# Variants of a minibinder against a plasmid maintenance system killer protein

The target was a bacterial plasmid maintenance system killer protein.

Target sequence: MEIEFADDDLDKLDHDPSFDAGFGPDIVRGFCKALWALRAAVDQRDLYRGGLRFEKLQGRRGHQHSVRLTKQWRLIIEIVTDNEGTRLRVIEITDYH

Starting binder sequence: LPKSEDLTREELIERVEELYLARESHTGQIGAFKRQIEKSKLGNFKRNILEELVVEYTEGRAAVIAQIAADKAMIEKAEQ

Co-folded model of the target and the binder:
């Protein structure tokens, strides 16, 4: 699926092997791995079928999904559908207590 | 997730159809990862990540195949 980034640092994190945005190496690796899997998905159904732990968030965050990066860290994704089709918007890396 | 024995015949038929789609989805994604691995410009870091994804999705595909077989066996049993 097509990927867009809400934040320039996330875009750079994906493209620049020397940039870590202040995250530890296991989080950076998990981020890159998640993005490869998101790109390989043909449609939204593929996201749920994969090993990403792609999960819709609860309550007022119900428009967002999470992907597991590590035991404690998640990637937040929004599914965007408009006249140009469906894309994935990478929102943030957040810790999950 | 529900065991094959806990589903009706109609539910099993529907799940088998969805599982066939999942099998094809995993097959396509594995192929995409392997094609990226074959590119000569790929660094060791990205290659290792893609190799890990191939393993994980291959294991996932095997699990889907096993569930198809279990559900189909139960469909045949329910027809009696």
């Amino acid at each position: 699926m097509e990927i867009e980034f809400a934040d320039d640092d996330l875009d750079k994190l994906d493209h620049d092997p020397s940039f870590d945005a202040g995250f530890g190496p296991d989080i950076v690796r998990g981020f890159c791995k998640a993005l490869w899997a998101l790109r390989a998905a043909v449609d939204q159904r593929d996201l749920y079928r994969g090993g990403l732990r792609f999960e819709k968030l609860q309550g007022r965050r119900g428009h967002q999904h999470s992907v597991r990066l590590t035991k404690q860290w998640r990637l937040i994704i929004e599914i965007v559908t408009d006249n140009e089709g469906t894309r994935l918007r990478v929102i943030e890396i957040t810790d999950y207590h | 997730l529900p065991k094959s024995e806990d589903l009706t015949r109609e539910e099993l038929i529907e799940r088998v159809e969805e599982l066939y789609l999942a099998r094809e989805s995993h097959t396509g994604q594995i192929g995409a990862f392997k094609r990226q691995i074959e590119k000569s410009k790929l660094g060791n870091f990205k290659r290792n990540i893609l190799e890990e994804l191939v393993v994980e999705y291959t294991e996932g595909r095997a699990a889907v195949i096993a569930q198809i077989a279990a559900d189909k066996a139960m469909i045949e049993k329910a027809e009696q």

All structures and binding outcomes described here were predicted by computer, not measured.

## Step 1: Gln29Met + Thr58Ile + Glu79Ala

Gln29, in the binder's first helix, rested against target Ala40, while Thr58 and Glu79, in the second, had no lasting contact. The variant ranked far better and became the running best.

Met29 reached target Ala37, Ala40, Ala41 and Asp46. Binder Ala32 also gained contact with target Ala40, and binder Leu42 with target Trp36. A flexible, nonpolar methionine probably suited this alanine-rich surface better than an amide, although its effect was not separated from the other swaps.

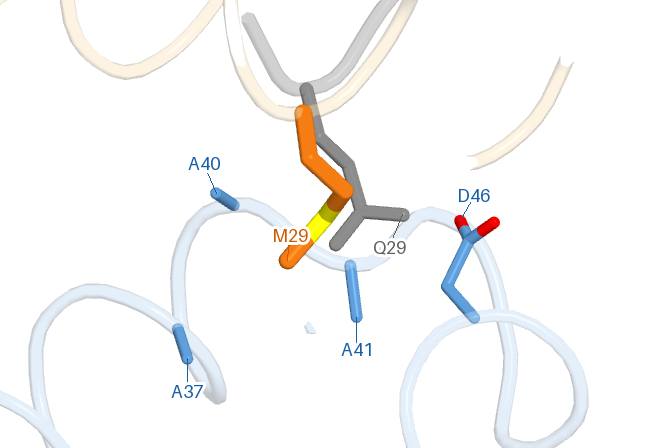
Gln29Met, with the old side chain in gray, the new one in orange, and target Ala37, Ala40, Ala41 and Asp46 in blue. Dashes in these pictures mark polar contacts in a single prediction; the text follows the consensus of the predictions, so the two can differ.

## Step 2: Ser40Arg + Ile58Thr

Neither Ser40, in the binder's loop, nor Ile58 held a steady contact. The ranking was essentially unchanged, and the running best stayed. The new residues did not engage the target either. Since restoring Thr58 made little difference, that position probably contributed little to step 1.

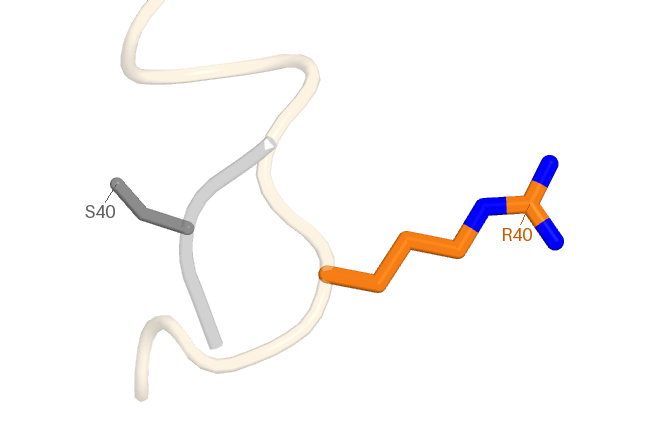
Ser40Arg, with no target residue near enough to be drawn.

## Step 3: Glu52Arg + Leu53Ile + Tyr57Phe

On the binder's second helix, Glu52 formed salt bridges with target Arg29 and Lys33, Leu53 lay against that lysine, and Tyr57 met target Gly50. This combination ranked far worse and was dropped. It could not be placed reliably on the target. Putting a positive charge opposite two basic residues was a likely cause, though the other swaps may have contributed.

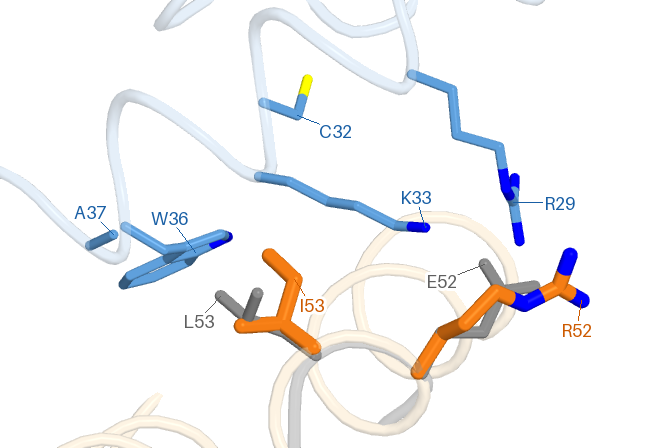
Leu53Ile and Glu52Arg with target Arg29, Cys32, Lys33, Trp36 and Ala37.

## Step 4: Gln36Val + Lys46Gly + Glu52His

Binder Gln36 touched target Trp36, binder Lys46 hydrogen-bonded to the backbone of target Asp14, and binder Glu52 paired with target Arg29 and Lys33. The result ranked far worse than the running best. Its binding geometry was uncertain. Histidine would be unlikely to preserve the salt bridges, and valine and glycine, both poor helix formers, may have loosened the helices.

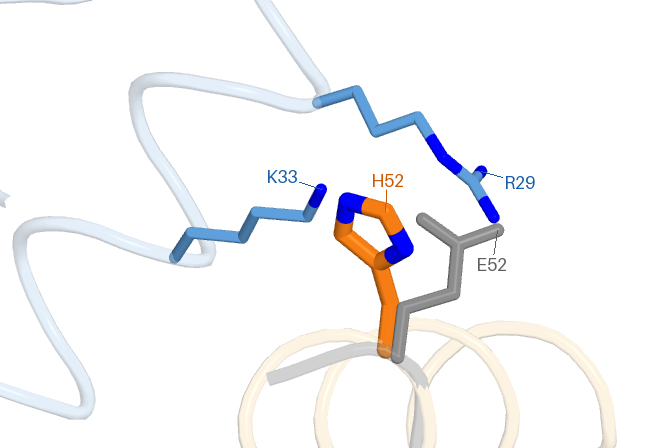
Glu52His beside target Arg29 and Lys33.

## Step 5: His26Trp + Met29Val + Tyr57Lys

The binder's His26 grazed target Arg49 and Gly50, its Met29 covered the alanine patch, and its Tyr57 lay on target Gly50. Ranking far worse, the variant was set aside. No dependable complex emerged. Valine was plausibly too short to span the patch, but the bulky tryptophan or the added charge could also have interfered.

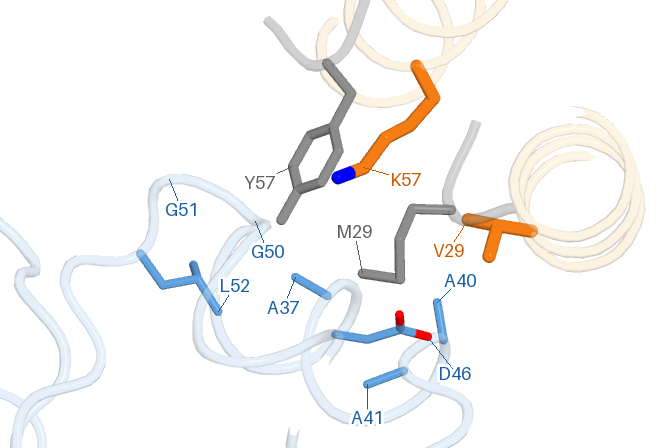
Met29Val and Tyr57Lys with target Ala37, Ala40, Ala41, Asp46 and Gly50.

## Step 6: His26Leu + Gln36Phe

In the binder's first helix, His26 lightly touched target Arg49 and Gly50, and Gln36 leaned on target Trp36. The pair ranked about level with the running best and was not kept.

Leu26 only brushed target Arg49, whereas Phe36 contacted target Trp36, Arg39 and Ala40. Binder Leu53 also reached target Trp36, while binder Leu21 lost target Arg49. The aromatic ring seemed to be tolerated, but its wider contact brought no net benefit.

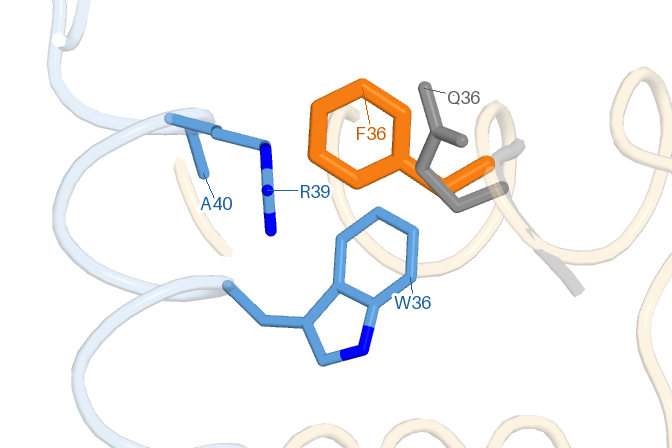
Gln36Phe beside target Trp36, Arg39 and Ala40.

## Step 7: Lys46Asn + Ala78Leu

Lys46, early in the binder's second helix, donated a hydrogen bond to the backbone of target Asp14, and Ala78 had no stable partner. This variant ranked better, and both swaps were carried forward in the new running best.

Asn46 lay against target Trp36 and hydrogen-bonded to it. Binder Phe45 gained target Arg29 and Cys32, although binder Phe33 lost target Trp36 and binder Ile49 lost target Cys32. A short amide can accept a hydrogen bond from an indole while sitting close to the ring. With Leu78 making no steady contact, Asn46 was the likelier contributor, though it was not tested alone.

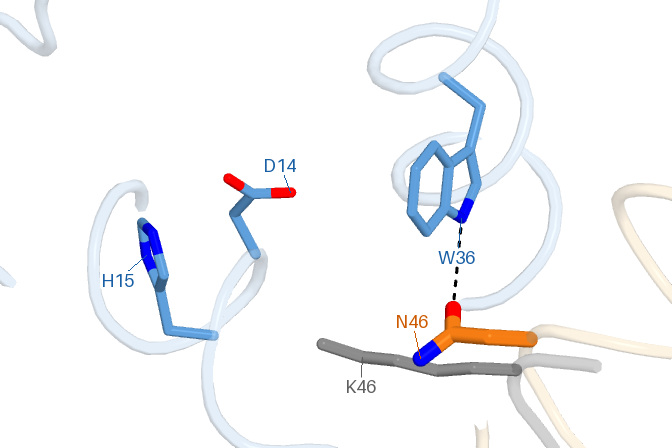
Lys46Asn with target Asp14, His15 and Trp36.

## Step 8: Ser25Asn + Ile49Asp + Glu52Gln

Binder Ser25 hydrogen-bonded to target Asp46 and touched target Arg49, while binder Ile49 and Glu52 both engaged target Arg29 and Lys33. Together the swaps ranked far worse. The prediction settled on no clear arrangement. Asp49 apparently could not make up for the charge removed at position 52, and it sacrificed a nonpolar surface suited to the long stems of arginine and lysine.

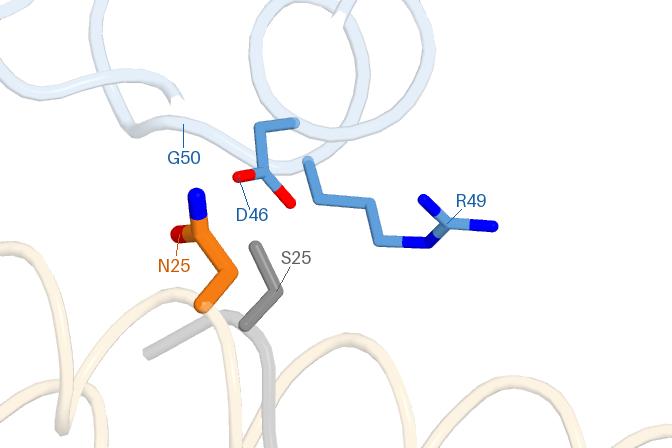
Ser25Asn with target Asp46, Arg49 and Gly50.

## Step 9: Ser25Leu + Asn48His

Both binder residues made hydrogen bonds, Ser25 to target Asp46 and Asn48 to target Arg29. The variant ranked worse, leaving the running best in place.

Leu25 touched target Asp46 and Arg49 without a hydrogen bond, and His48 had no steady contact. Binder Met29 lost target Ala41 and Asp46. New contacts elsewhere, with target Trp36 and Pro17, seemingly did not repay the missing hydrogen bonds and reduced coverage of the alanine patch.

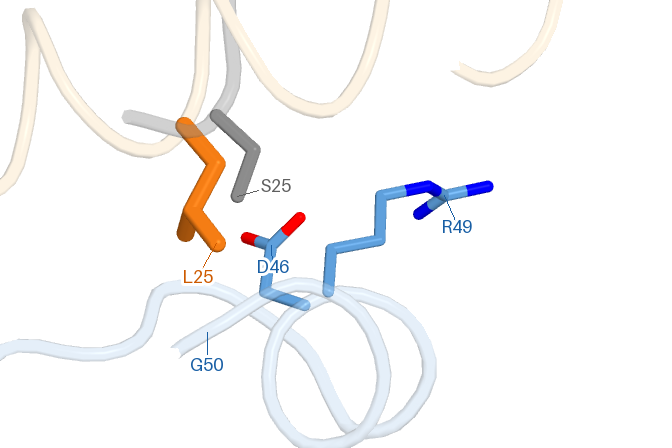
Ser25Leu with target Asp46, Arg49 and Gly50.

## Step 10: Gln36Phe + Glu56Arg

Binder Gln36 sat against target Trp36, and binder Glu56 formed a salt bridge with target Lys33. The design ranked far worse, and its placement was unreliable. Because Phe36 had been tolerated in step 6, suspicion fell on Glu56Arg, which would turn attraction to the lysine into repulsion.

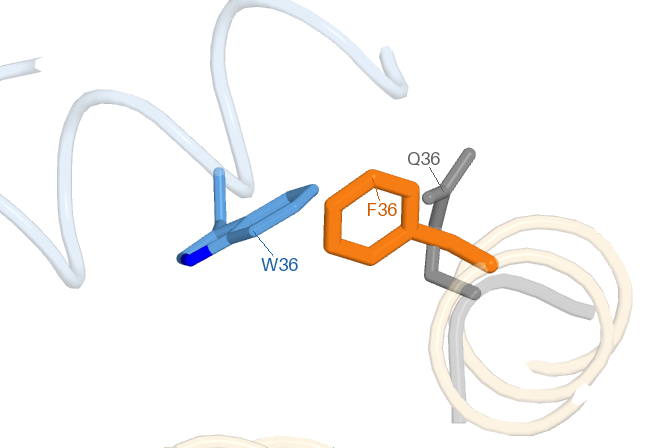
Gln36Phe next to target Trp36.

## Step 11: Met29Ile + Phe33Met + Leu53Tyr

The binder's Met29 and Phe33 shared target Ala37 and Ala40, and its Leu53 adjoined target Lys33. These swaps ranked far worse than the running best, with no trustworthy contacts to inspect. All three replacements were largely hydrophobic, which suggested that shape mattered here as well as nonpolar character.

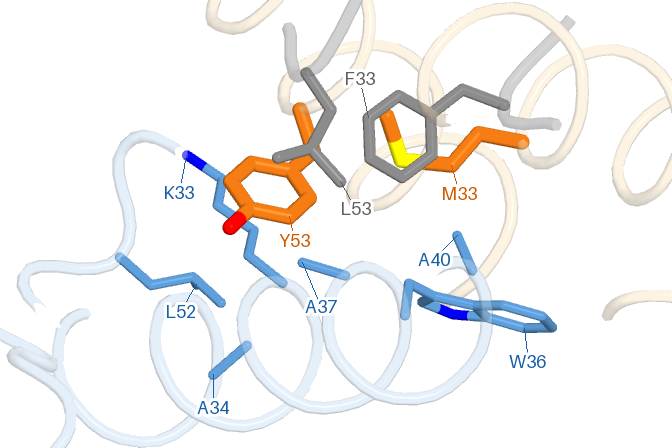
Leu53Tyr and Phe33Met with target Lys33, Ala34, Trp36, Ala37, Ala40 and Leu52.

## Step 12: Ile49Asp + Glu52Ser + Tyr57Ser

Binder Ile49 and Glu52 met target Arg29 and Lys33, and binder Tyr57 covered target Gly50. The variant ranked far worse and had no well-defined binding mode. As in step 8, removing both the packing and the salt bridges at the target's basic pair was a plausible explanation.

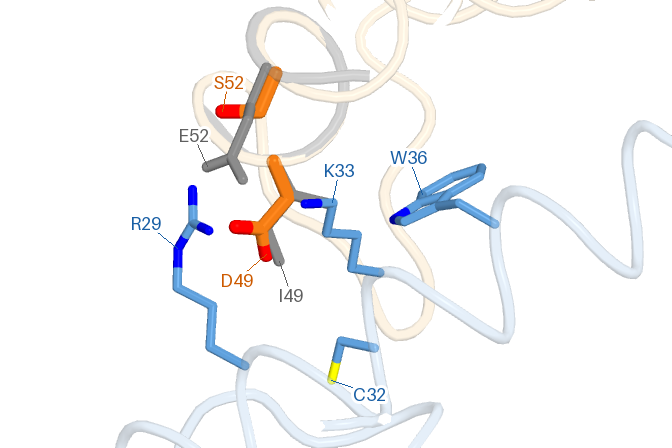
Ile49Asp and Glu52Ser with target Arg29, Cys32, Lys33 and Trp36.

## Step 13: Ala32Met + Asn46Ile + Leu50Tyr

Binder Ala32 touched target Ala40, while binder Asn46 and Leu50 both contacted target Trp36. The combination ranked far worse.

The binder adopted a different pose. Its Met32 met target Trp36 and Ala40, its Tyr50 touched target Cys32 and hydrogen-bonded to Trp36, and its Ile46 only skimmed target Leu13, Val28 and Cys32. Larger side chains may have crowded the tryptophan and forced a less favorable fit.

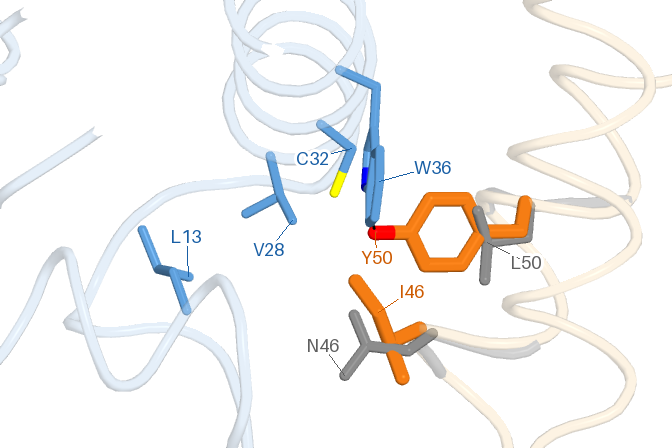
Asn46Ile and Leu50Tyr with target Leu13, Val28, Cys32 and Trp36.

## Step 14: Met29Glu + Phe45Glu + Ile49Val

The binder's Met29 spanned the alanine patch, its Phe45 lay on target Arg29 and Cys32, and its Ile49 on target Arg29 and Lys33. This set ranked far worse, and no convincing complex was predicted. Glu29 would bring a charge onto a nonpolar patch beside target Asp46, a probable penalty on top of losing the binder's Phe45 ring.

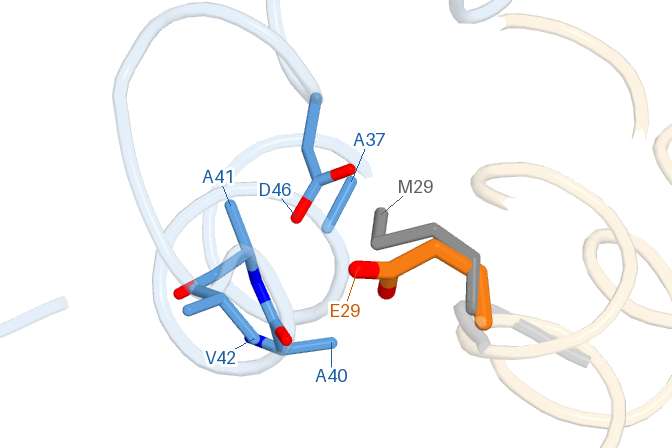
Met29Glu with target Ala37, Ala40, Ala41, Val42 and Asp46.

## Step 15: Leu21Trp + Tyr57Asn

Binder Leu21 rested on target Arg49, and binder Tyr57 on target Gly50. The pair ranked worse and was discarded. Trp21 spread across target Asp43, Arg45 and Arg49, but Asn57 found no steady partner. Binder Ser25 lost its packing with target Arg49, and binder Ala32 with target Ala40, so added contact at the edge may have cost some fit nearer the center.

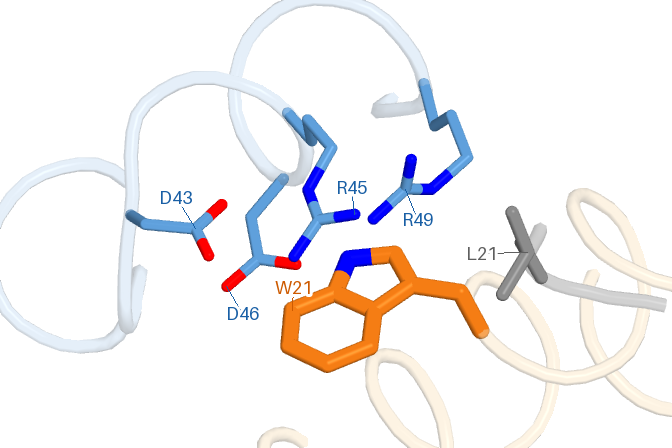
Leu21Trp with target Asp43, Arg45, Asp46 and Arg49.

## Step 16: Leu21Tyr + Glu52Tyr

Binder Leu21 contacted target Arg49, and binder Glu52 bridged target Arg29 and Lys33. With two tyrosines, the design ranked worse. Tyr21 still touched target Arg49 and Tyr52 still lay along target Lys33, but both salt bridges were gone. Packing alone probably could not replace the negative charge.

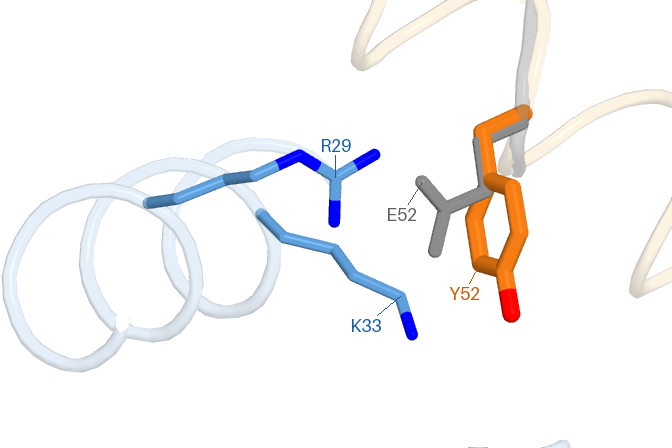
Glu52Tyr beside target Arg29 and Lys33.

## Step 17: Asn48Ile + Tyr57Phe

Binder Asn48 hydrogen-bonded to target Arg29, while binder Tyr57 lay over target Gly50. The variant ranked worse than the running best. Phe57 kept the glycine contact, but Ile48 did not engage, and binder Met29 lost target Asp46. As in step 9, the missing Asn48 hydrogen bond was a plausible cause, though neither step isolated it.

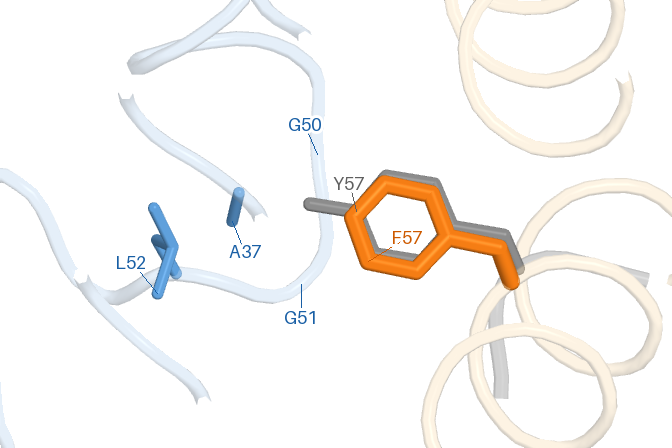
Tyr57Phe with target Ala37, Gly50, Gly51 and Leu52.

## Step 18: Leu42Pro + Val55Pro + Tyr57His

In the binder, loop residue Leu42 touched target Trp36, Val55 had no regular contact, and Tyr57 met target Gly50. The result ranked far worse.

Neither proline held a contact, His57 scarcely reached the glycine, and binder Met29 shifted from target Ala37 and Asp46 toward Gly50. Proline lacks the backbone hydrogen-bond donor that a helix needs, so Pro55 may have distorted the second helix.

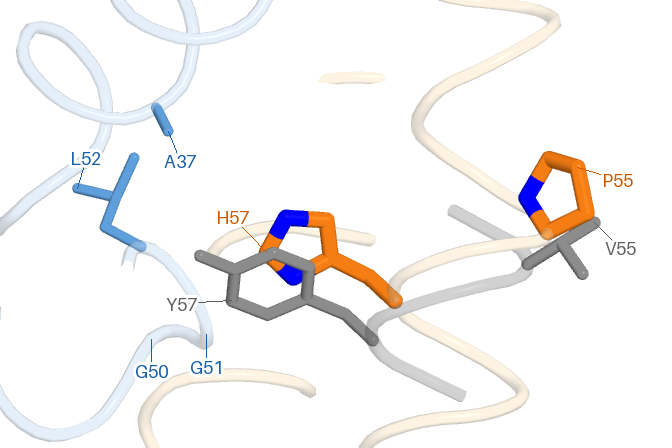
Tyr57His and Val55Pro with target Ala37, Gly50, Gly51 and Leu52.

## Step 19: Met29Phe + Tyr57Gly

Binder Met29 contacted target Ala37, Ala40, Ala41 and Asp46, and binder Tyr57 contacted target Gly50. The ranking hardly moved, so the running best was retained.

Phe29 covered the same residues as methionine. Gly57 made no steady contact, while binder His26 settled against target Gly50. Either the tyrosine was dispensable or these other contacts compensated, so earlier declines could not simply be blamed on its removal.

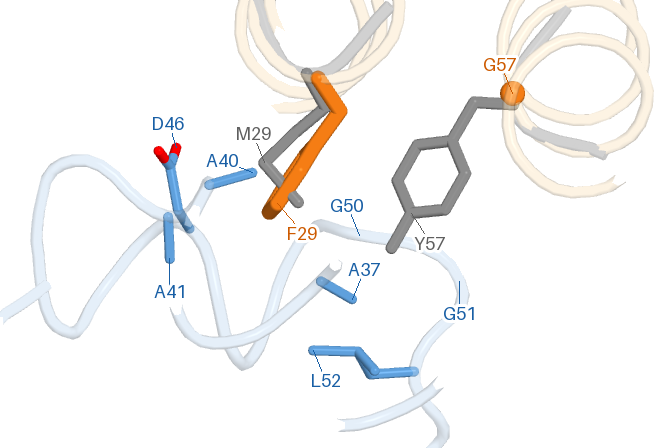
Met29Phe and Tyr57Gly with target Ala37, Ala40, Ala41, Asp46 and Gly50.

## The resulting design

The overall best was the variant from step 7, which ranked far better than the start and had a confidently predicted interface. It carried Gln29Met + Lys46Asn + Thr58Ile + Ala78Leu + Glu79Ala.

Final binder sequence: LPKSEDLTREELIERVEELYLARESHTGMIGAFKRQIEKSKLGNFNRNILEELVVEYIEGRAAVIAQIAADKAMIEKLAQ

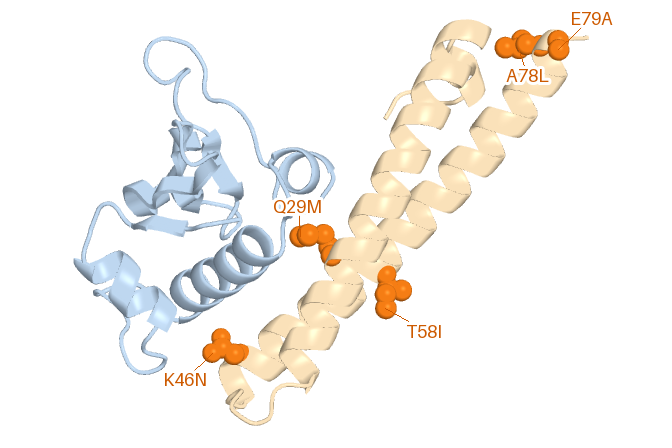
The whole final complex, with the target in pale blue, the binder in pale orange, and side chains that differ from the start as orange spheres.

## What this target wants from a binder

Over target Ala37, Ala40 and Ala41, the predictions favored a long or aromatic nonpolar side chain at binder position 29, methionine or possibly phenylalanine, supported by binder Ala32 and Phe33. Around target Trp36, they favored a short hydrogen-bonding amide at binder position 46, leucines at 42 and 50, and either glutamine or phenylalanine at 36.

Opposite target Arg29 and Lys33, the preferred binder combined negative charge from Glu52 and Glu56, nonpolar packing from Phe45, Ile49 and Leu53, and a hydrogen bond from Asn48. At the other end, its small, polar Ser25 bonded to target Asp46, while its Glu18, Leu21 and Ala22 met target Arg49. The need for a ring at binder position 57 remained unclear.

Because swaps came in groups, these preferences were inferences. The predictions argued against removing or reversing the acidic charges, giving up the hydrogen bonds at binder positions 25 and 48, placing a charged or beta-branched residue at 29, adding bulk at 32 and 50, and putting proline inside the second helix.